The target is the bacterial small ribosomal subunit protein uS15.

Target sequence: MSIDTSKIIEEHKRAAGDTGSPEVQVALLTARIEQLTGHFKVHKQDHHSRRGLLQMVNRRRSLLDYLKRKDNERYKALIEKLGLRR

Starting binder sequence: MSKEEAKKILEENKEKIAKRVEEYAKIRGKEIKVSPDDIKVTDDFKIYAEKDKETGIRSPFAEARLEKDGEVYMVIVNLFSIEIEEFILEQ

Structure prediction before any mutation:
């Protein structure tokens, strides 16, 4: 169940060669966060992975808040596409 | 923020958390009915409040535990806004 980084970049890139926009970074983080669901079902008390999860969630929130401030319409489109709407 | 303060915030906002977990789960394709009593704060819950270097934004998070219908979920709650940052099935 590996993450296809290239596919995610292609689906979210803003322009050719974009590997670092908020959209791409948030999409990659969301995929890695979702990957952890199976991990915690098997390894329920893995505190090292829980810390990593919280770091990814923090980074994702920071990027989303940044994007919302910079361009609210891009923010709305991204959260709708990824199912992160509030 | 101390762990004691974070626990108090979570305990005082269980009704709002429960409602927002239902909303968040529905957006993600899962229908689950949640009451405040289903929201637990365990003694070993984690807090995270690191400032992001690129954006300068700090958002303190805490984990809460949702136990419903024989399933256990980790719920990550933003302690300033009481919004759900993530909802992950553990069991």
């Amino acid at each position: 169940m590996s993450i296809d980084t290239s596919k995610i970049i292609e689906e979210h890139k803003r322009a050719a060669g974009d590997t670092g926009s908020p959209e791409v970074q948030v999409a990659l983080l969301t995929a890695r966060i979702e990957q952890l669901t199976g991990h915690f079902k098997v390894h329920k008390q893995d505190h090292h992975s829980r810390r990593g999860l919280l770091q990814m969630v923090n980074r994702r929130r920071s990027l989303l808040d940044y994007l919302k401030r910079k361009d609210n319409e891009r923010y709305k489109a991204l959260i709708e596409k990824l199912g992160l709407r509030r | 923020m101390s762990k004691e303060e974070a626990k108090k915030i979570l305990e005082e906002n269980k009704e709002k958390i429960a409602k927002r977990v239902e909303e968040y789960a529905k957006i993600r394709g899962k229908e689950i009915k949640v009451s405040p009593d289903d929201i637990k704060v365990t003694d070993d819950f984690k807090i995270y409040a690191e400032k992001d270097k690129e954006t300068g934004i700090r958002s303190p998070f805490a984990e809460a535990r949702l136990e419903k219908d024989g399933e256990v979920y980790m719920v990550i709650v933003n302690l300033f806004s009481i919004e759900i940052e993530e909802f992950i099935l553990e069991q």

Every structure and effect described here rests on a computed prediction of the interface, not on measurement.

Q: With the starting binder as the reference, is the predicted effect of Ile76→Leu plus Gln91→Asp on affinity enhancing, neutral or detrimental?

A: Detrimental, by prediction. In the reference, the binder's strand residue Ile76 sits against the target's Leu53, Leu54 and Val57, while its terminal Gln91 touches target Lys44. The variant cannot be placed reliably. A poorer hydrophobic fit may contribute, but this trial does not separate the two substitutions.

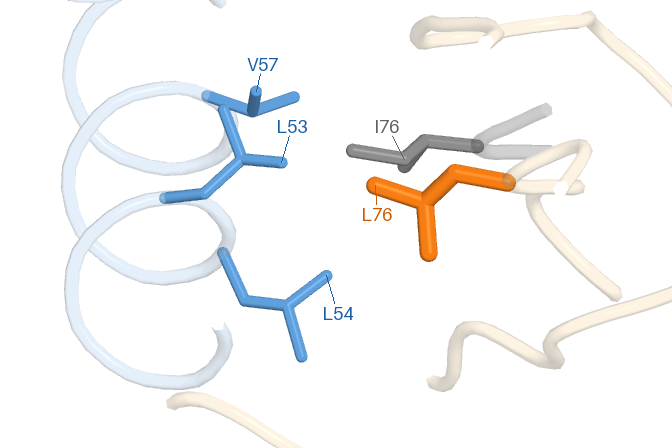
Ile76→Leu beside target Leu53, Leu54 and Val57, with the old side chain gray, the new one orange and target residues blue. Only one of the repeated predictions is pictured each time, with dashes for its possible hydrogen bonds; the discussion ignores those that don't recur across predictions.

Q: Is the variant with Glu54→Ala and Glu85→Met expected to hold the target more tightly?

A: Seemingly not; its predicted grip loosens greatly. The binder's loop residue Glu54 forms a salt bridge with target Arg59, and Glu85, on the fourth strand, pairs with target Arg61 and Arg86. The variant's contacts are uncertain, but neither new side chain is charged, so the lost pairings are a likely cause.

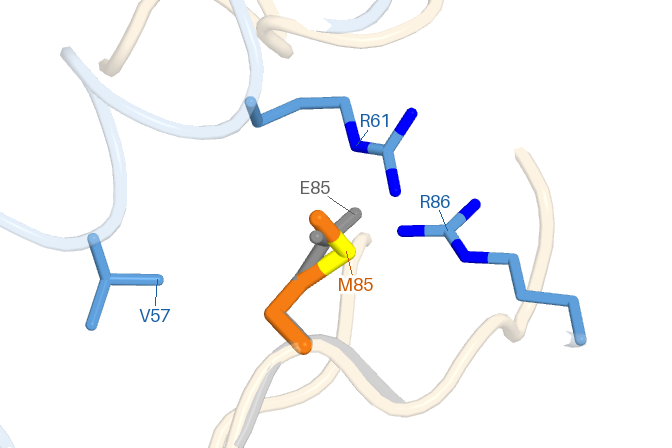
Glu85→Met, overlaid on the reference pose, with target Val57, Arg61 and Arg86.

Q: In your opinion, does Ile76→Met push predicted affinity up or down?

A: Down, in the prediction, with no dependable arrangement on the target. Methionine is still hydrophobic, but it is longer and more flexible. The target's Leu53, Leu54 and Val57 may prefer isoleucine's compact, beta-branched shape, which would also fit the earlier trial containing leucine.

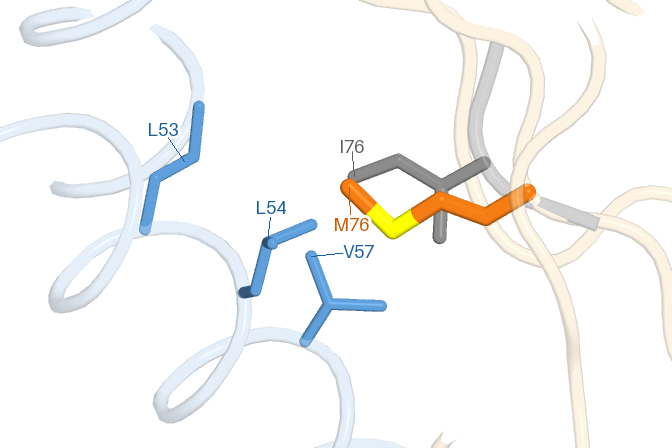
Ile76→Met with target Leu53, Leu54 and Val57.

Q: Can you tell me whether Asp52→Ser with Glu86→Val improves or worsens modelled binding?

A: It worsens modelled binding. The binder's loop residue Asp52 pairs with target Arg59 and touches Ser62, while its fourth-strand Glu86 pairs with target Arg60 and touches Ile33. Where the replacements sit is unresolved. Removing two acids from an arginine-rich surface probably costs attraction, though either substitution could dominate.

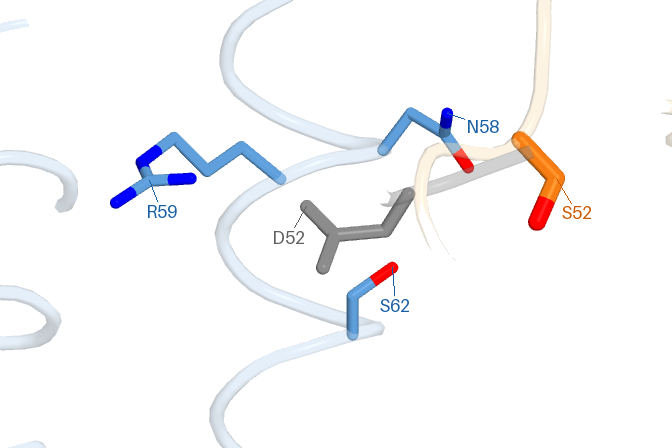
Asp52→Ser with target Asn58, Arg59 and Ser62.

Q: How is the Met74→Leu variant predicted to bind compared with the reference?

A: It is predicted to bind far more weakly. Met74, on the binder's third strand, lies against target Arg50 and Leu53. Branched leucine may fit poorly where a flexible methionine lies, although there is no trustworthy model of the new complex to confirm this.

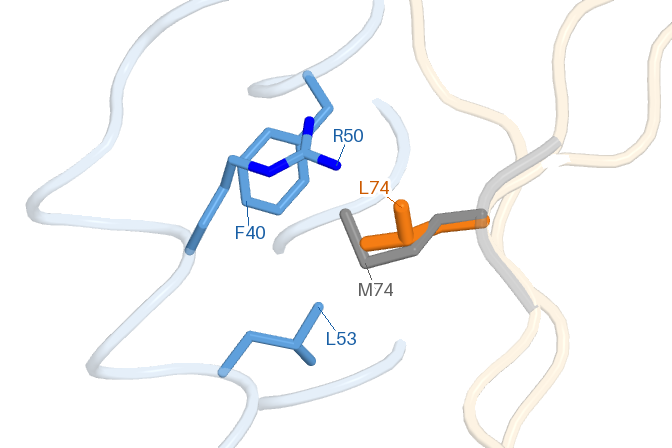
Met74→Leu, overlaid on the reference pose, with target Phe40, Arg50 and Leu53.

Q: How would you classify the effect of Arg28→Glu on computed affinity?

A: Strongly detrimental, as computed. From the binder's first helix, Arg28 makes a salt bridge with target Glu34 and touches Gly83. The variant's position is unclear, but reversing the charge would set one acid near another. Even this largely basic target seems to want a positive partner here.

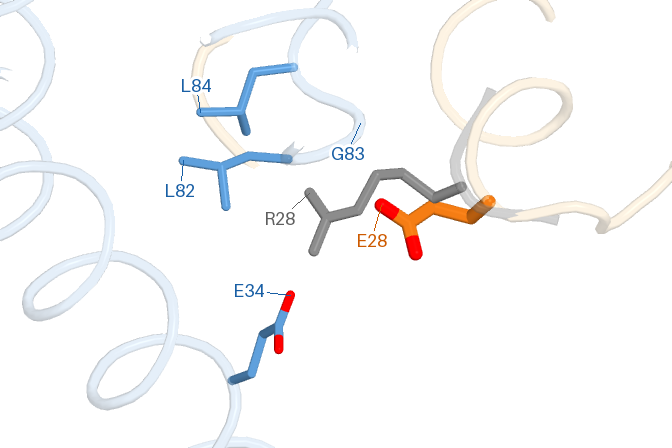
Arg28→Glu, overlaid on the reference pose, with target Glu34 and Gly83.

Q: Does the variant with Glu63→His and Glu83→Gln have a tighter modelled hold?

A: Seemingly not; its modelled hold is much looser. Glu63, on the binder's second strand, pairs with target Arg50, and the binder's loop residue Glu83 rests against target Arg86. No reliable new contacts emerge. Both substitutions remove negative charge beside an arginine, a plausible cost that cannot be assigned to either alone.

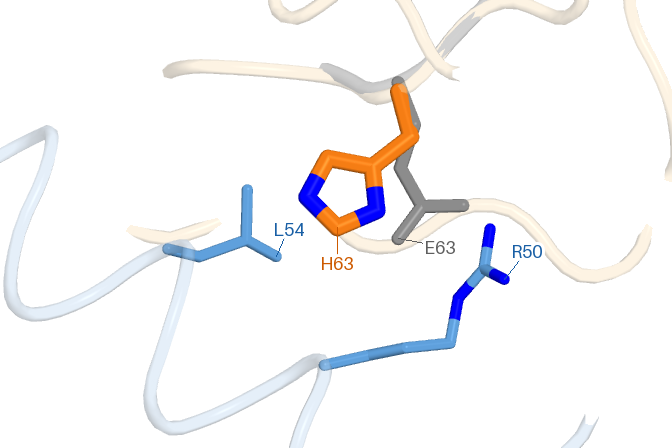
Glu63→His, overlaid on the reference pose, with target Arg50 and Leu54.

Q: Which way do you think Ile27→Phe moves predicted affinity?

A: Predicted affinity goes sharply down. Ile27, in the binder's first helix, nestles against Gly83 and Arg85 in the target's terminal loop. A rigid aromatic ring may be too bulky there, though the variant is placed too uncertainly to show a clash.

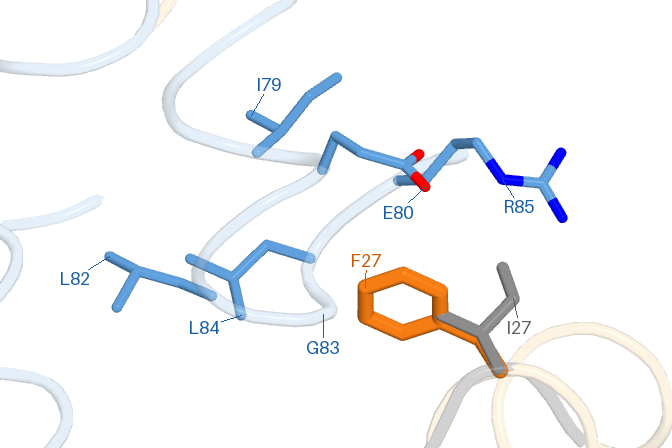
Ile27→Phe, overlaid on the reference pose, with target Leu82, Gly83, Leu84 and Arg85.

Q: Is Tyr48→Arg expected to improve or worsen binding?

A: It is expected to worsen binding greatly. Tyr48, on the binder's first strand, covers Leu54, Gln55 and Asn58 of a target helix. The variant finds no convincing fit. Arginine brings positive charge toward a helix already lined with arginines, so repulsion is a reasonable inference.

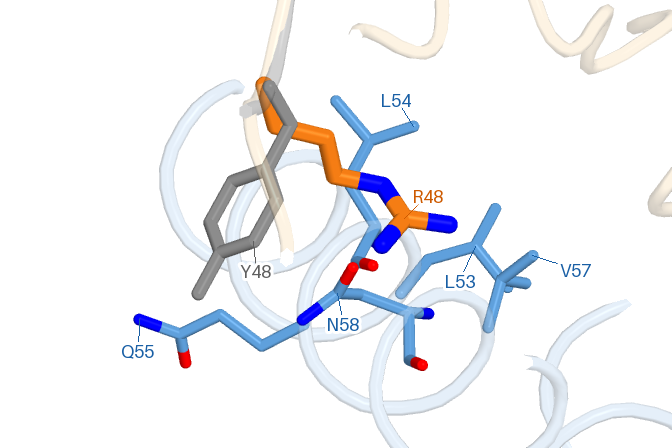
Tyr48→Arg, overlaid on the reference pose, with target Leu54, Gln55 and Asn58.

Q: How does predicted binding with Ile27→Val and Ile88→Lys compare with the reference?

A: Predicted binding is far weaker, and the geometry is unresolved. Valine shortens the binder side chain that meets target Gly83 and Arg85. Lysine puts a charge on the fourth strand, where Ile88 lies against target Thr37 and Leu53. Either could spoil the packing.

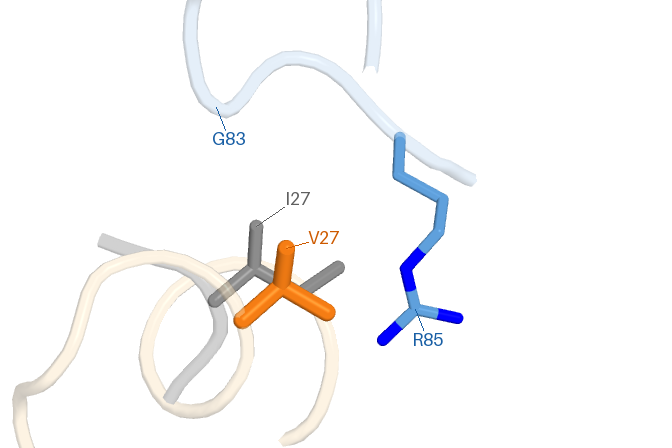
Ile27→Val, overlaid on the reference pose, with target Gly83 and Arg85.

Q: Is Glu54→Thr enhancing, neutral or detrimental for computed affinity?

A: Highly detrimental, by computation. Short, neutral threonine cannot reproduce the salt bridge from this binder loop to target Arg59, and its own contacts are unknown. Together with the earlier trial containing alanine here, this single substitution suggests that the acid matters.

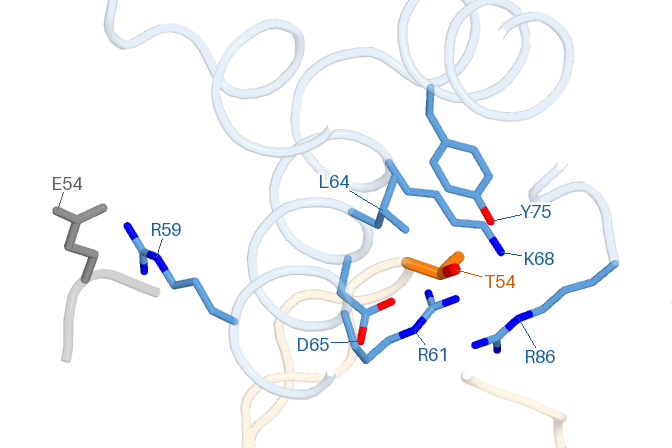
Glu54→Thr, overlaid on the reference pose, with target residues including Arg59, Arg61 and Asp65.

Q: Is the variant with Ile27→Gln and Arg28→His predicted to hold on more tightly?

A: Seemingly not; its predicted grip loosens. On the binder's first helix, glutamine makes the contact with target Gly83 and Arg85 polar, while the shorter, mostly neutral histidine is unlikely to keep the salt bridge to target Glu34. Either may contribute, and the new contacts cannot be read with confidence.

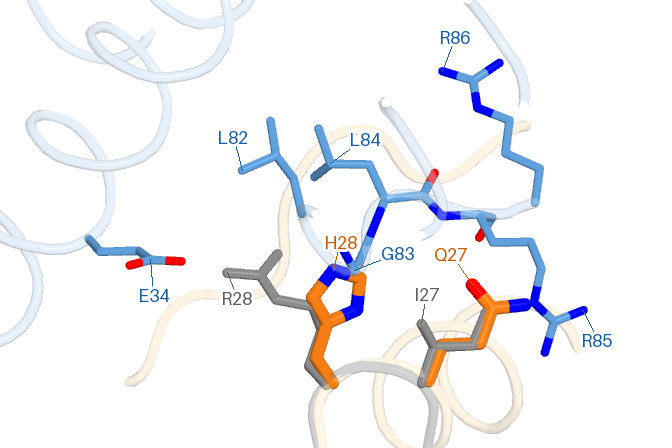
Ile27→Gln and Arg28→His, overlaid on the reference pose, with target Glu34, Gly83 and Arg85.

Q: Would you say Glu90→Leu pushes modelled affinity up or down?

A: Modelled affinity goes up by a large margin, and this variant becomes the reference. Glu90, on the binder's fourth strand, pairs with target Arg50, whereas leucine settles against target Phe40. Binder Asp44 now engages Arg50 through a salt bridge and a backbone hydrogen bond, and also touches target His47. Contacts from binder Ile27 to target Gly83 and from binder Glu85 to target Val57 drop away. The gain plausibly comes from covering an aromatic side chain while Arg50 finds another acidic partner.

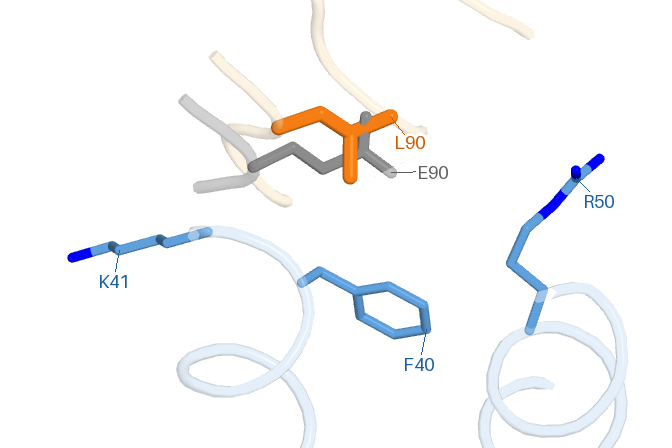
Glu90→Leu with target Phe40, Lys41 and Arg50.

Q: Can you tell me whether Phe61→Val improves or worsens predicted binding?

A: It greatly worsens predicted binding relative to the Leu90 reference. Phe61, on the binder's second strand, spans target Val57, Asn58 and Arg61. The variant has no well-defined placement. With the surrounding binder residues unchanged, the smaller valine may leave a gap that nothing makes up for.

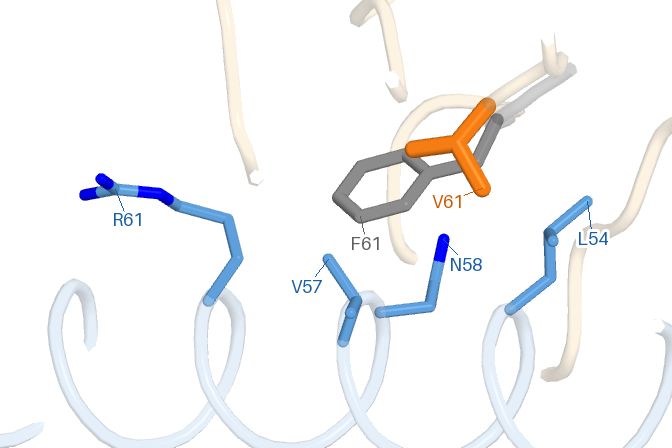
Phe61→Val with target Leu54, Val57, Asn58 and Arg61.

Q: How is the Ala49→Asp variant expected to bind compared with the reference?

A: It is expected to bind more tightly, so Asp49 joins Leu90 in the reference. Neither alanine nor aspartate at this binder loop position makes a lasting contact with the target, and a hydrogen bond from binder Lys46 to target His47 is lost. The contacts do not explain the gain, though longer-range attraction to the basic target is possible.

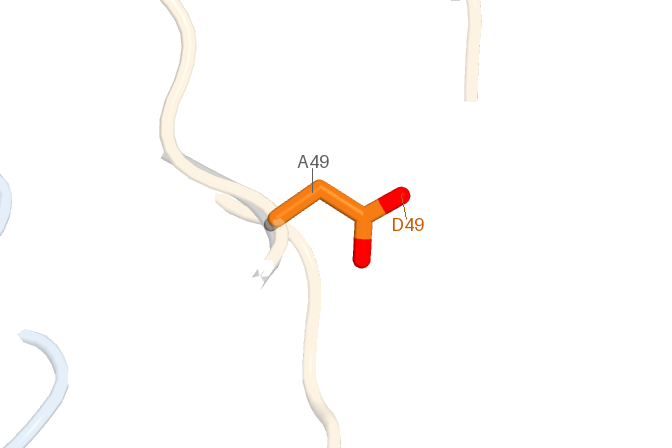
Ala49→Asp, with no target residue near enough to be drawn.

Q: How would you classify the effect of Tyr48→Arg plus Asp52→Arg on predicted affinity?

A: Strongly detrimental, by prediction. The binder gives up the ring that covers target Leu54, Gln55 and Asn58, along with the acid that pairs with target Arg59. The resulting complex is uncertain, but two added arginines probably repel this basic helix, in keeping with the trial of Tyr48→Arg alone.

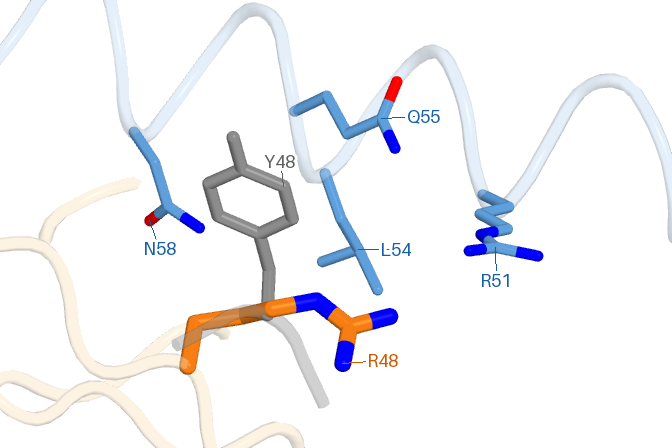
Tyr48→Arg with target Arg51, Leu54, Gln55 and Asn58.

Q: Is the variant with Tyr48→Asn and Phe61→Val predicted to hold the target more tightly?

A: Seemingly yes; its predicted grip tightens, and both substitutions are kept. Binder Asn48 retains the contacts with target Leu54, Gln55 and Asn58 and adds backbone and side-chain hydrogen bonds to Asn58. Binder Val61 touches target Leu54 and Asn58, no longer reaching Val57 or Arg61.

Elsewhere, binder Arg28 gains a hydrogen bond to the backbone of target Gly83, and binder Lys46 regains one to target His47 while approaching the like-charged Arg51. Binder Ile47 and Glu50 lose their bonds to target Arg51, and binder Glu54 stops packing against target Arg59 but keeps its salt bridge. Since Phe61→Val alone fares badly in an earlier reference, valine's effect seems to depend on its surroundings, perhaps Asn48, Asp49 or both.

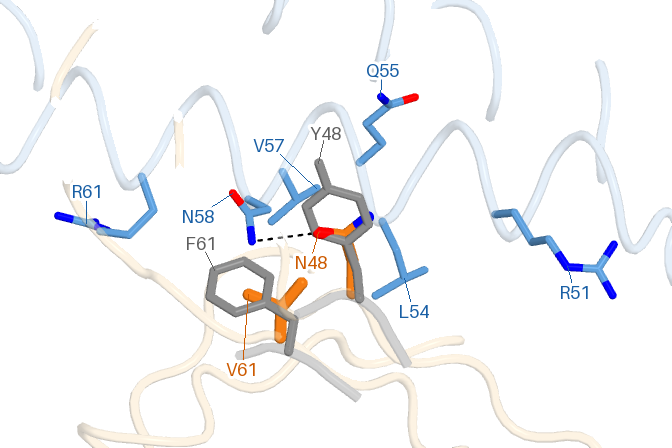
Tyr48→Asn and Phe61→Val with target Leu54, Gln55, Val57, Asn58 and Arg61.

Q: Which design ranks highest overall?

A: The one carrying Tyr48→Asn, Ala49→Asp, Phe61→Val and Glu90→Leu. It is predicted to bind far better than the starting binder, with a confidently modelled interface.

Its sequence: MSKEEAKKILEENKEKIAKRVEEYAKIRGKEIKVSPDDIKVTDDFKINDEKDKETGIRSPVAEARLEKDGEVYMVIVNLFSIEIEEFILLQ

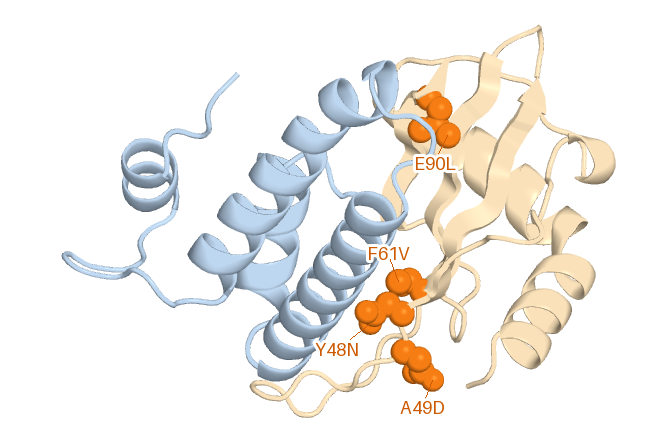
The whole final complex, with the target pale blue, the binder pale orange and side chains that differ from the start as orange spheres.

Q: What does this target want from a binder?

A: The predictions favor well-fitted hydrophobic side chains surrounded by acids. On the binder's strands, that means Met74, Ile76 and Ile88 around target Leu53, and leucine at position 90 against target Phe40. Asn48 and Val61 are favored as a pair over target Leu54 and Asn58, with Asp49 nearby.

Binder Asp44 and Glu63 meet target Arg50, Asp52 and Glu54 meet target Arg59, Glu86 meets target Arg60, and Glu85 meets target Arg61 and Arg86. Of these acids, only Glu54 is tested alone. On the binder's first helix, Ile27 and Arg28 suit the target's terminal loop.

The predictions disfavor removing those acids, placing arginine at binder position 48, reversing the charge at 28, adding an aromatic ring at 27 or shrinking 61 on its own. Even conservative hydrophobic substitutions at 74 and 76 lower predicted affinity.